# Fitting a minibinder to a SiaC family protein

The surface this binder covers is a mostly helical patch where aromatic and other nonpolar side chains lie among charged ones. It belongs to a SiaC family regulatory phosphoprotein domain-containing protein from Cytophagales. All structures and binding outcomes here are predictions, with no experimental measurement behind them.

Target sequence: MKSLIIQKGTDTPFVSLNPVNNVFDFKGDSYSQDPNEFYAPIIEWFKEFLPKNSQPITINFHFSYFNTPTYRPMMEILQMLEQHHMERNINLTVNWYANKQDVDMVNDAKFLDSNFEHLNIQILSV

Starting binder, 87 residues: ETKIERLAREIKRVLYELAKDVGNDSLYSFFEEDDESLEEFIKKAYDSDSDSSRDFSEYFEKYGLSRIDQLFLMMVIYRFIRLLRRQ

In silico complex, binder last:
Amino acid sequence: MKSLIIQKGTDTPFVSLNPVNNVFDFKGDSYSQDPNEFYAPIIEWFKEFLPKNSQPITINFHFSYFNTPTYRPMMEILQMLEQHHMERNINLTVNWYANKQDVDMVNDAKFLDSNFEHLNIQILSV
Amino acid sequence: ETKIERLAREIKRVLYELAKDVGNDSLYSFFEEDDESLEEFIKKAYDSDSDSSRDFSEYFEKYGLSRIDQLFLMMVIYRFIRLLRRQ
Repeated sequence: MKSLIIQKGTDTPFVSLNPVNNVFDFKGDSYSQDPNEFYAPIIEWFKEFLPKNSQPITINFHFSYFNTPTYRPMMEILQMLEQHHMERNINLTVNWYANKQDVDMVNDAKFLDSNFEHLNIQILSV
Repeated sequence: ETKIERLAREIKRVLYELAKDVGNDSLYSFFEEDDESLEEFIKKAYDSDSDSSRDFSEYFEKYGLSRIDQLFLMMVIYRFIRLLRRQ
């Protein structure tokens, strides 16, 4: 399984999916008007990776800003990770880095944590 | 027009776009239905201090929405409510 690395674009984040150490990073801004197109190859990468994986996963969200439409593909990714954790008993660490003054970013993490019961999202200060 | 009426219209537009993207007939039925209007639902959400989708999952389940669609819809609704509360 090869790494997926996407450089930061004008309205899309840096993404690094490393299957060697199982650390997945999303960094920067996500405000594309069609995020489904940008996130489709990322979702397909996870669909190929997860059936082959037996090791703990760490995923890190370092978003500075993301628009509301980005939530749908992000929730698809979180659902796949939650199912993987639940069905295969594989440890999953979900880190959400947010400026503590960004109340909306923090509240969004709390919303996701309360609605994905088995992720245990860690909200970390930047 | 009230803030709640504007919010309901904006949420209906987002839901319609979602239905187009996924081809979900149950979501189209939600837009066509006039009973238990989206306005009443949004008023309940506005009056609640809870951001949990479980408070409103019964409402969305009767339209056959997937779990992801329900969560996305709730996120849209609560993000707009947070903006209204700051006014």

The starting binder meets the target mainly through its fifth helix. Each round tests substitutions against the parent sequence, meaning the best design so far. Target residues are always marked as such, and all others belong to the binder.

## Helix 5 and its surroundings

Can L71M out-bind the parent sequence, where this helix 5 leucine rests against target M75, N115 and F116?

No, the prediction is a tie, and leucine stays. Methionine reaches the same residues, although R67 loses its salt bridge to target E82. One nonpolar side chain seems able to replace the other in this setting.

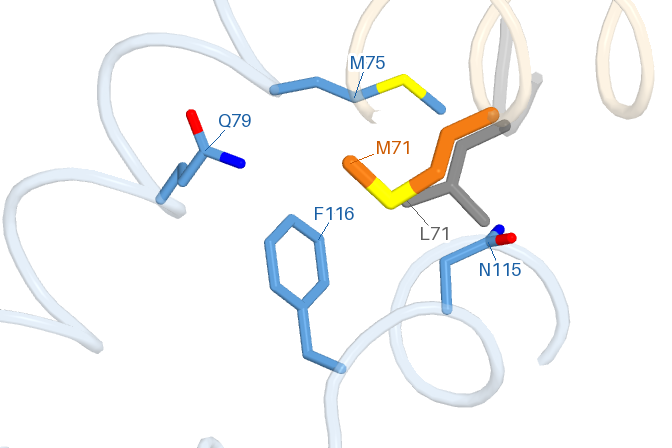
L71M beside target M75, Q79, N115 and F116, with the old side chain gray, the new one orange and the target's residues blue. Only one of the repeated predictions is pictured each time, with dashes for its possible hydrogen bonds; the text counts only contacts that most of the models share.

What is the expected outcome of R54E with R82N, which replace a helix 4 arginine paired with target E117 and a helix 5 arginine paired with target D108?

Binding is likely comparable, and the parent sequence stands. Both salt bridges vanish, and N82 only grazes target N107. New contacts from R79 to target Y71 and D104 may offset the loss.

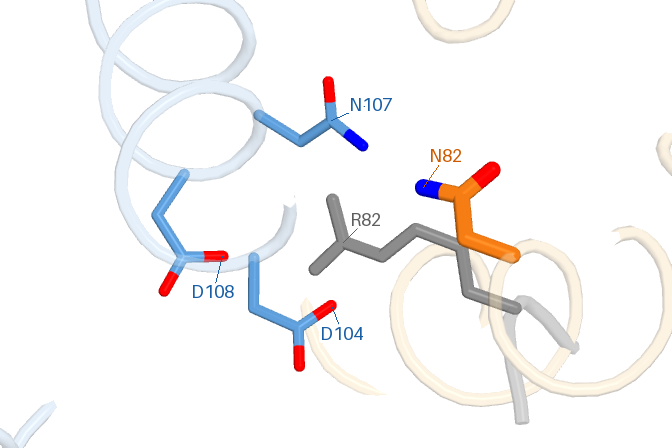
R82N with target D104, N107 and D108.

Is I68F worth synthesizing for tighter binding, given that this isoleucine, early in helix 5, lies against target M75, E76 and Q79?

Yes, it is predicted to bind better and becomes the parent sequence. Phenylalanine keeps those partners and adds target R72. Nearby contacts shift too: L71 trades target M75 for target F111, while F72 gains target M75. The broad ring probably fills this part of the surface more fully.

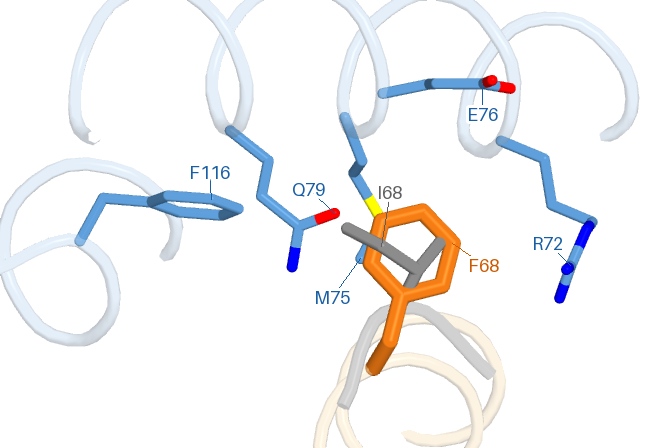
I68F among target R72, M75, E76, Q79 and F116.

Can L71M out-bind this new parent sequence, in which the leucine touches target F111 and N115?

No, it falls far short in the prediction and is dropped. No reliable bound arrangement emerges, so contacts cannot explain why. Since the same substitution is tolerated alongside I68, the packing around F68 may leave position 71 less freedom.

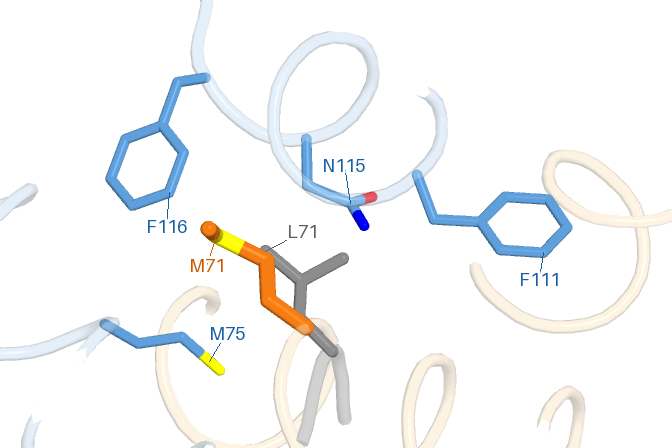
L71M with target M75, F111, N115 and F116.

## Around target Y71 and R72

What should be expected of V22S, at a helix 1 valine that only brushes target R72?

Modelled binding is about the same, so valine stays. Serine brushes the same arginine, suggesting that this marginal contact contributes little.

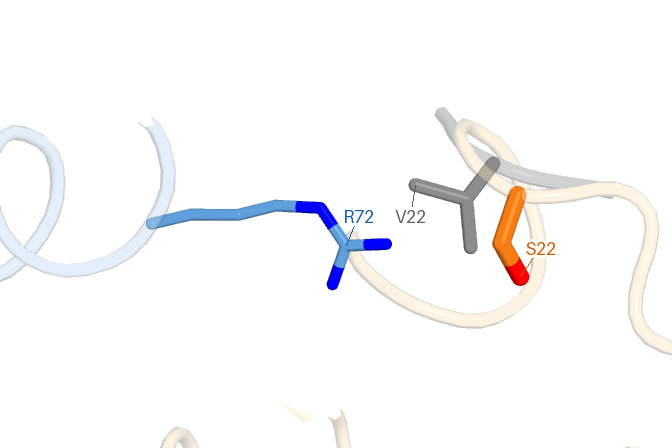
V22S near target R72.

Is F72D worth making for a tighter grip, when the helix 5 phenylalanine sits against target Y71, R72 and M75?

No, it is predicted to bind far worse and is discarded. The variant cannot be placed on the target with confidence. Aspartate could in principle pair with target R72, but it probably strips out nonpolar packing and puts a charge where water is scarce.

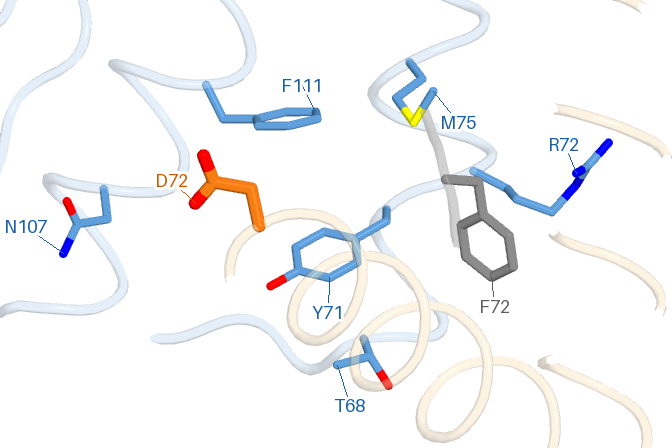
F72D laid onto the earlier design's pose, with target T68, Y71, R72, M75, N107 and F111.

Can R79K beat the parent sequence, whose helix 5 arginine forms salt bridges with target D104 and D108, touches target T68, and hydrogen-bonds to target Y71 and the backbone of target F66?

No, its computed binding is weaker, and arginine stays. Lysine still leans on target Y71 and D104 but makes none of those polar bonds. Charge alone seems insufficient: arginine's flat guanidinium group can engage several partners over a wider span than lysine's amine.

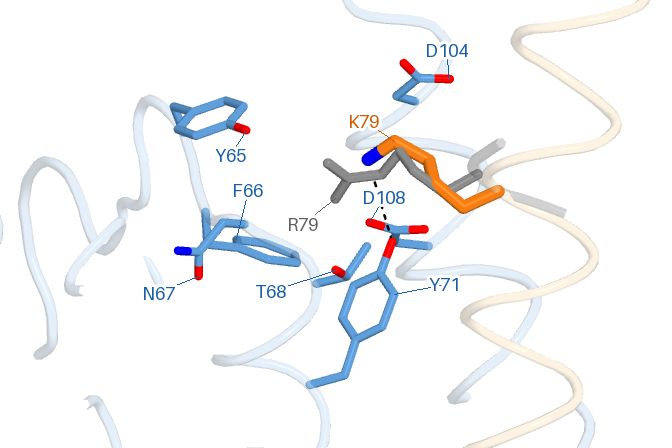
R79K amid target Y65, F66, N67, T68, Y71, D104 and D108.

How is F68L expected to compare, given that the ring covers target R72, M75, E76 and Q79?

Predicted binding is impaired, so F68 is retained. Leucine no longer reaches target Q79, and two contacts that arrived with the ring disappear: L71 with target F111, and F72 with target M75. Both isoleucine and leucine trail phenylalanine here, which suggests that its size or flatness matters.

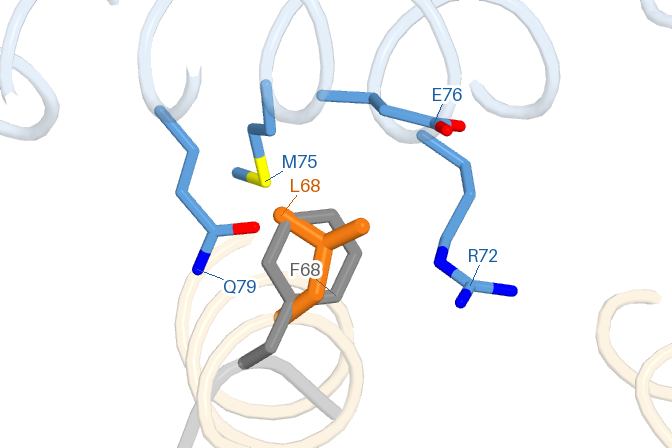
F68L with target R72, M75, E76 and Q79.

Is V22S with F72L worth synthesizing for tighter binding, where the valine grazes target R72 and the phenylalanine meets target Y71, R72 and M75?

Probably not; predicted binding looks unchanged, and neither substitution is kept. S22 has no lasting target contact, while L72 keeps the ring's partners. Leucine may preserve enough nonpolar packing in this sequence, though the pair could also hide opposing effects.

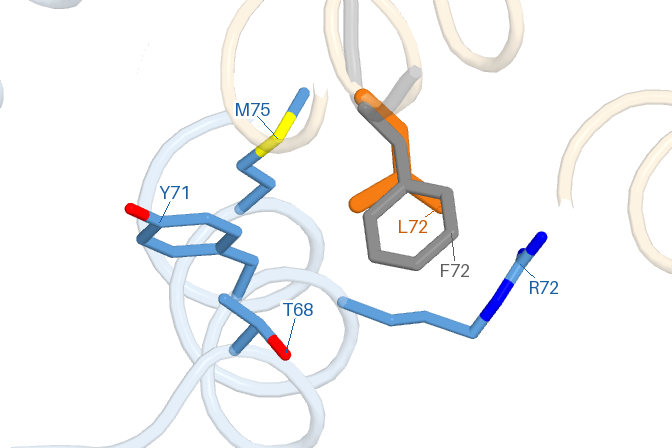
F72L with target T68, Y71, R72 and M75.

## From target T68 across to target F111

Can M75Y out-bind the parent sequence, whose methionine in the middle of helix 5 nestles among target Y71, M75, D108, F111 and L112?

No, it is predicted to fall far short, and methionine stays. The variant has no dependable placement on the target. A flexible, unbranched chain plausibly fits this enclosed spot where a rigid ring with a hydroxyl cannot.

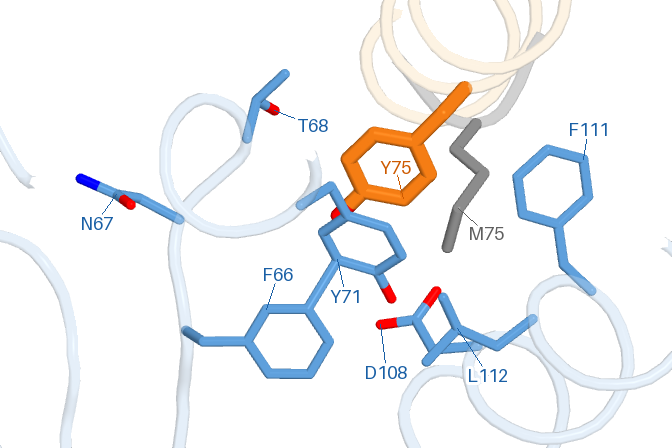
M75Y amid target F66, N67, T68, Y71, D108, F111 and L112.

What is the expected effect of F80A, at a helix 5 ring that only skims target T68?

Binding is predicted to suffer greatly, so the substitution is rejected. No trustworthy complex emerges, and so faint a contact does not explain the drop. The ring may instead support the binder's own fold.

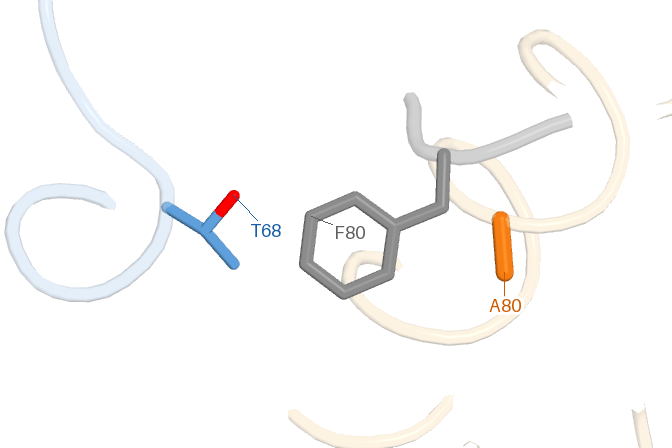
F80A near target T68.

Would V76A with R86K be worth making for tighter binding, when on helix 5 the valine touches target Y71 and the arginine pairs with target D104?

No, the pair is expected to bind far worse and is set aside. K86 keeps the salt bridge, but A76 merely brushes target T68. L71 and M74 both lose target F111, while E10 and R13 gain contacts elsewhere on the target. The binder may have shifted, though neither substitution can be blamed alone.

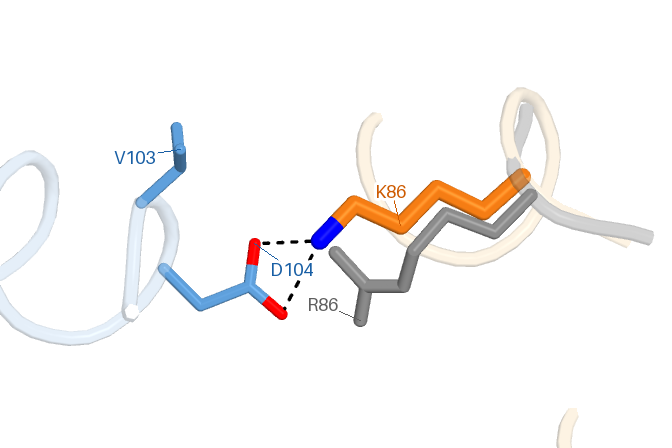
R86K with target V103 and D104.

Can M74F with R79A outdo the parent sequence, where this helix 5 methionine lies on target F111 and the arginine bonds to target F66, Y71, D104 and D108?

No, predicted binding is far weaker, and both are dropped. The bound position is uncertain. Losing the arginine's bonds is a plausible cause, given R79K, but the effect of M74F is not isolated.

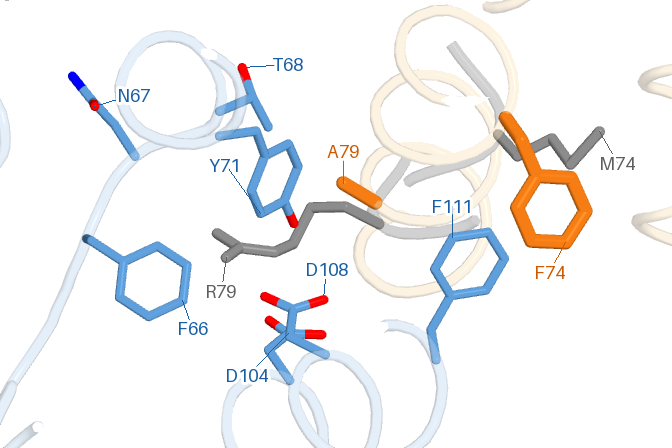
R79A and M74F laid onto the earlier design's pose, with target F66, N67, T68, Y71, D104, D108 and F111.

How should S48G with L71M fare, given that the helix 3 serine has no stable target contact and the leucine meets target F111 and N115?

Modelled binding is greatly impaired, leaving the parent sequence in place. Again no convincing complex forms. L71M alone does similar harm to this parent sequence, so the result says little about the glycine.

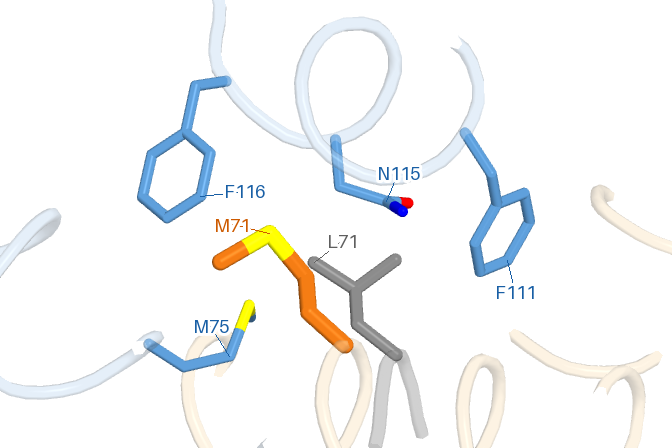
L71M beside target M75, F111, N115 and F116.

## Helix 1 and the neighborhood of target R72

Is V14E with L65I worth synthesizing for tighter binding, where the valine is in helix 1, the leucine is in a loop, and neither steadily touches the target?

Yes, the pair is predicted to bind better, and both enter the parent sequence. Neither new residue holds a target contact, so the interface does not explain the gain. An effect on the binder's own packing or charge is possible, and the credit cannot be divided.

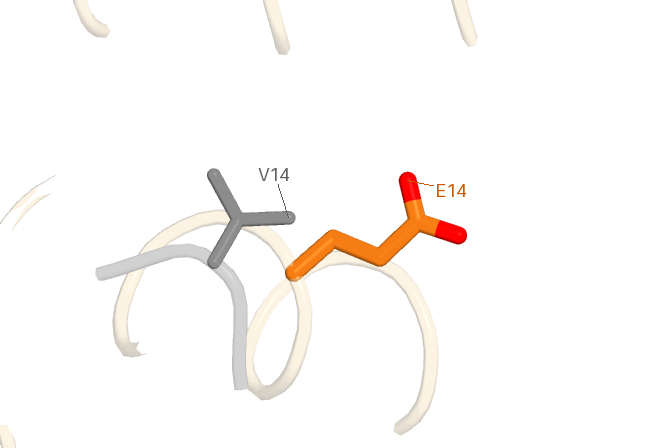
V14E, with no target residue close enough to draw.

Can V22S out-bind the updated parent sequence, in which the valine now presses against target R72?

Yes, it is predicted to, and S22 is carried forward. Serine has no persistent target contact, so no new bond to the target accounts for this. A smaller, polar residue may give target R72 more room, which would fit the earlier tie, where valine hardly reaches it.

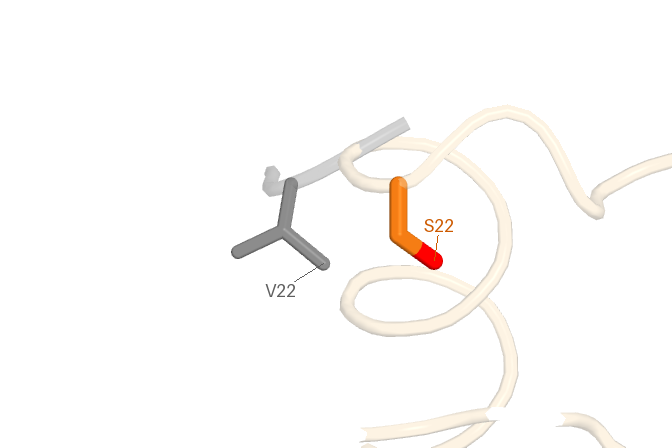
V22S with the old binder laid onto the new pose and no target residue close enough to draw.

What outcome is expected for L18F, at a helix 1 leucine that just reaches target R72?

Computed binding is weaker, so leucine stays. The ring makes fuller contact with that arginine but may crowd a side chain already engaged by F68, D69 and F72.

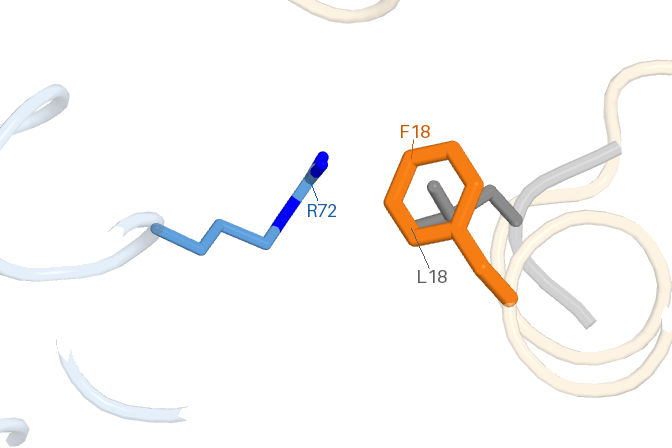
L18F near target R72, with the old binder laid onto the new pose.

Is F72L by itself worth making for tighter binding, with the ring still against target Y71, R72 and M75?

No, it is predicted to bind far worse, and F72 remains. Leucine touches the same residues, so the contacts leave the loss unexplained. The earlier tie involves a simultaneous V22S and a parent sequence lacking E14 and I65, so tolerance for leucine apparently depends on context.

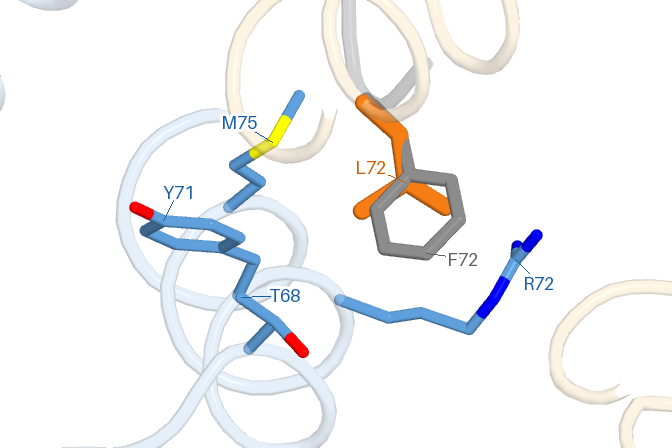
F72L beside target T68, Y71, R72 and M75.

## The interface as a whole

The best design carries V14E, V22S, L65I and I68F. It is predicted to bind far better than the start, with a confidently modelled interface.

Final sequence: ETKIERLAREIKRELYELAKDSGNDSLYSFFEEDDESLEEFIKKAYDSDSDSSRDFSEYFEKYGISRFDQLFLMMVIYRFIRLLRRQ

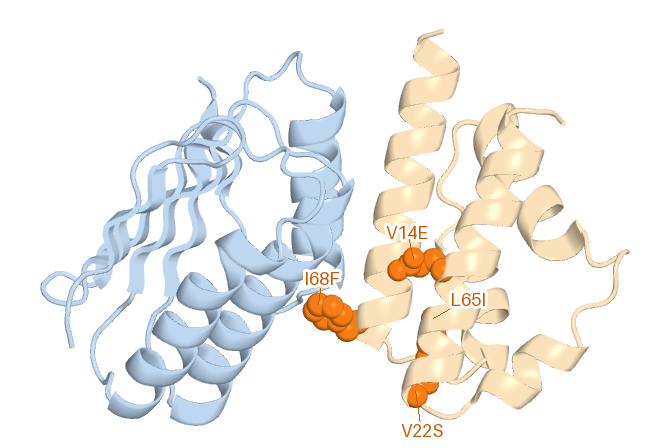
The whole final complex, with the target pale blue, the binder pale orange and side chains that differ from the start as orange spheres.

The predictions favor a helix with a nonpolar face followed by a run of arginines. Phenylalanines at 68 and 72 cover the area around target R72 and M75. L71, M74 and Y78 gather on target F111, V76 meets target Y71, and the binder's flexible M75 fits between those two target rings. D69 pairs with target R72, while R79, R82 and R86 face the acidic patch of target D104 and D108. Of these arginines, the case for R79 is clearest, since even lysine does worse there.

The predictions also favor keeping F80 despite its slight contact and, in the final setting, a small serine at 22. They argue against aspartate at 72, leucine at 68, tyrosine at 75 and phenylalanine at 18. Methionine at 71 and leucine at 72 are also best avoided, as each looks harmless in one sequence and is very costly in another.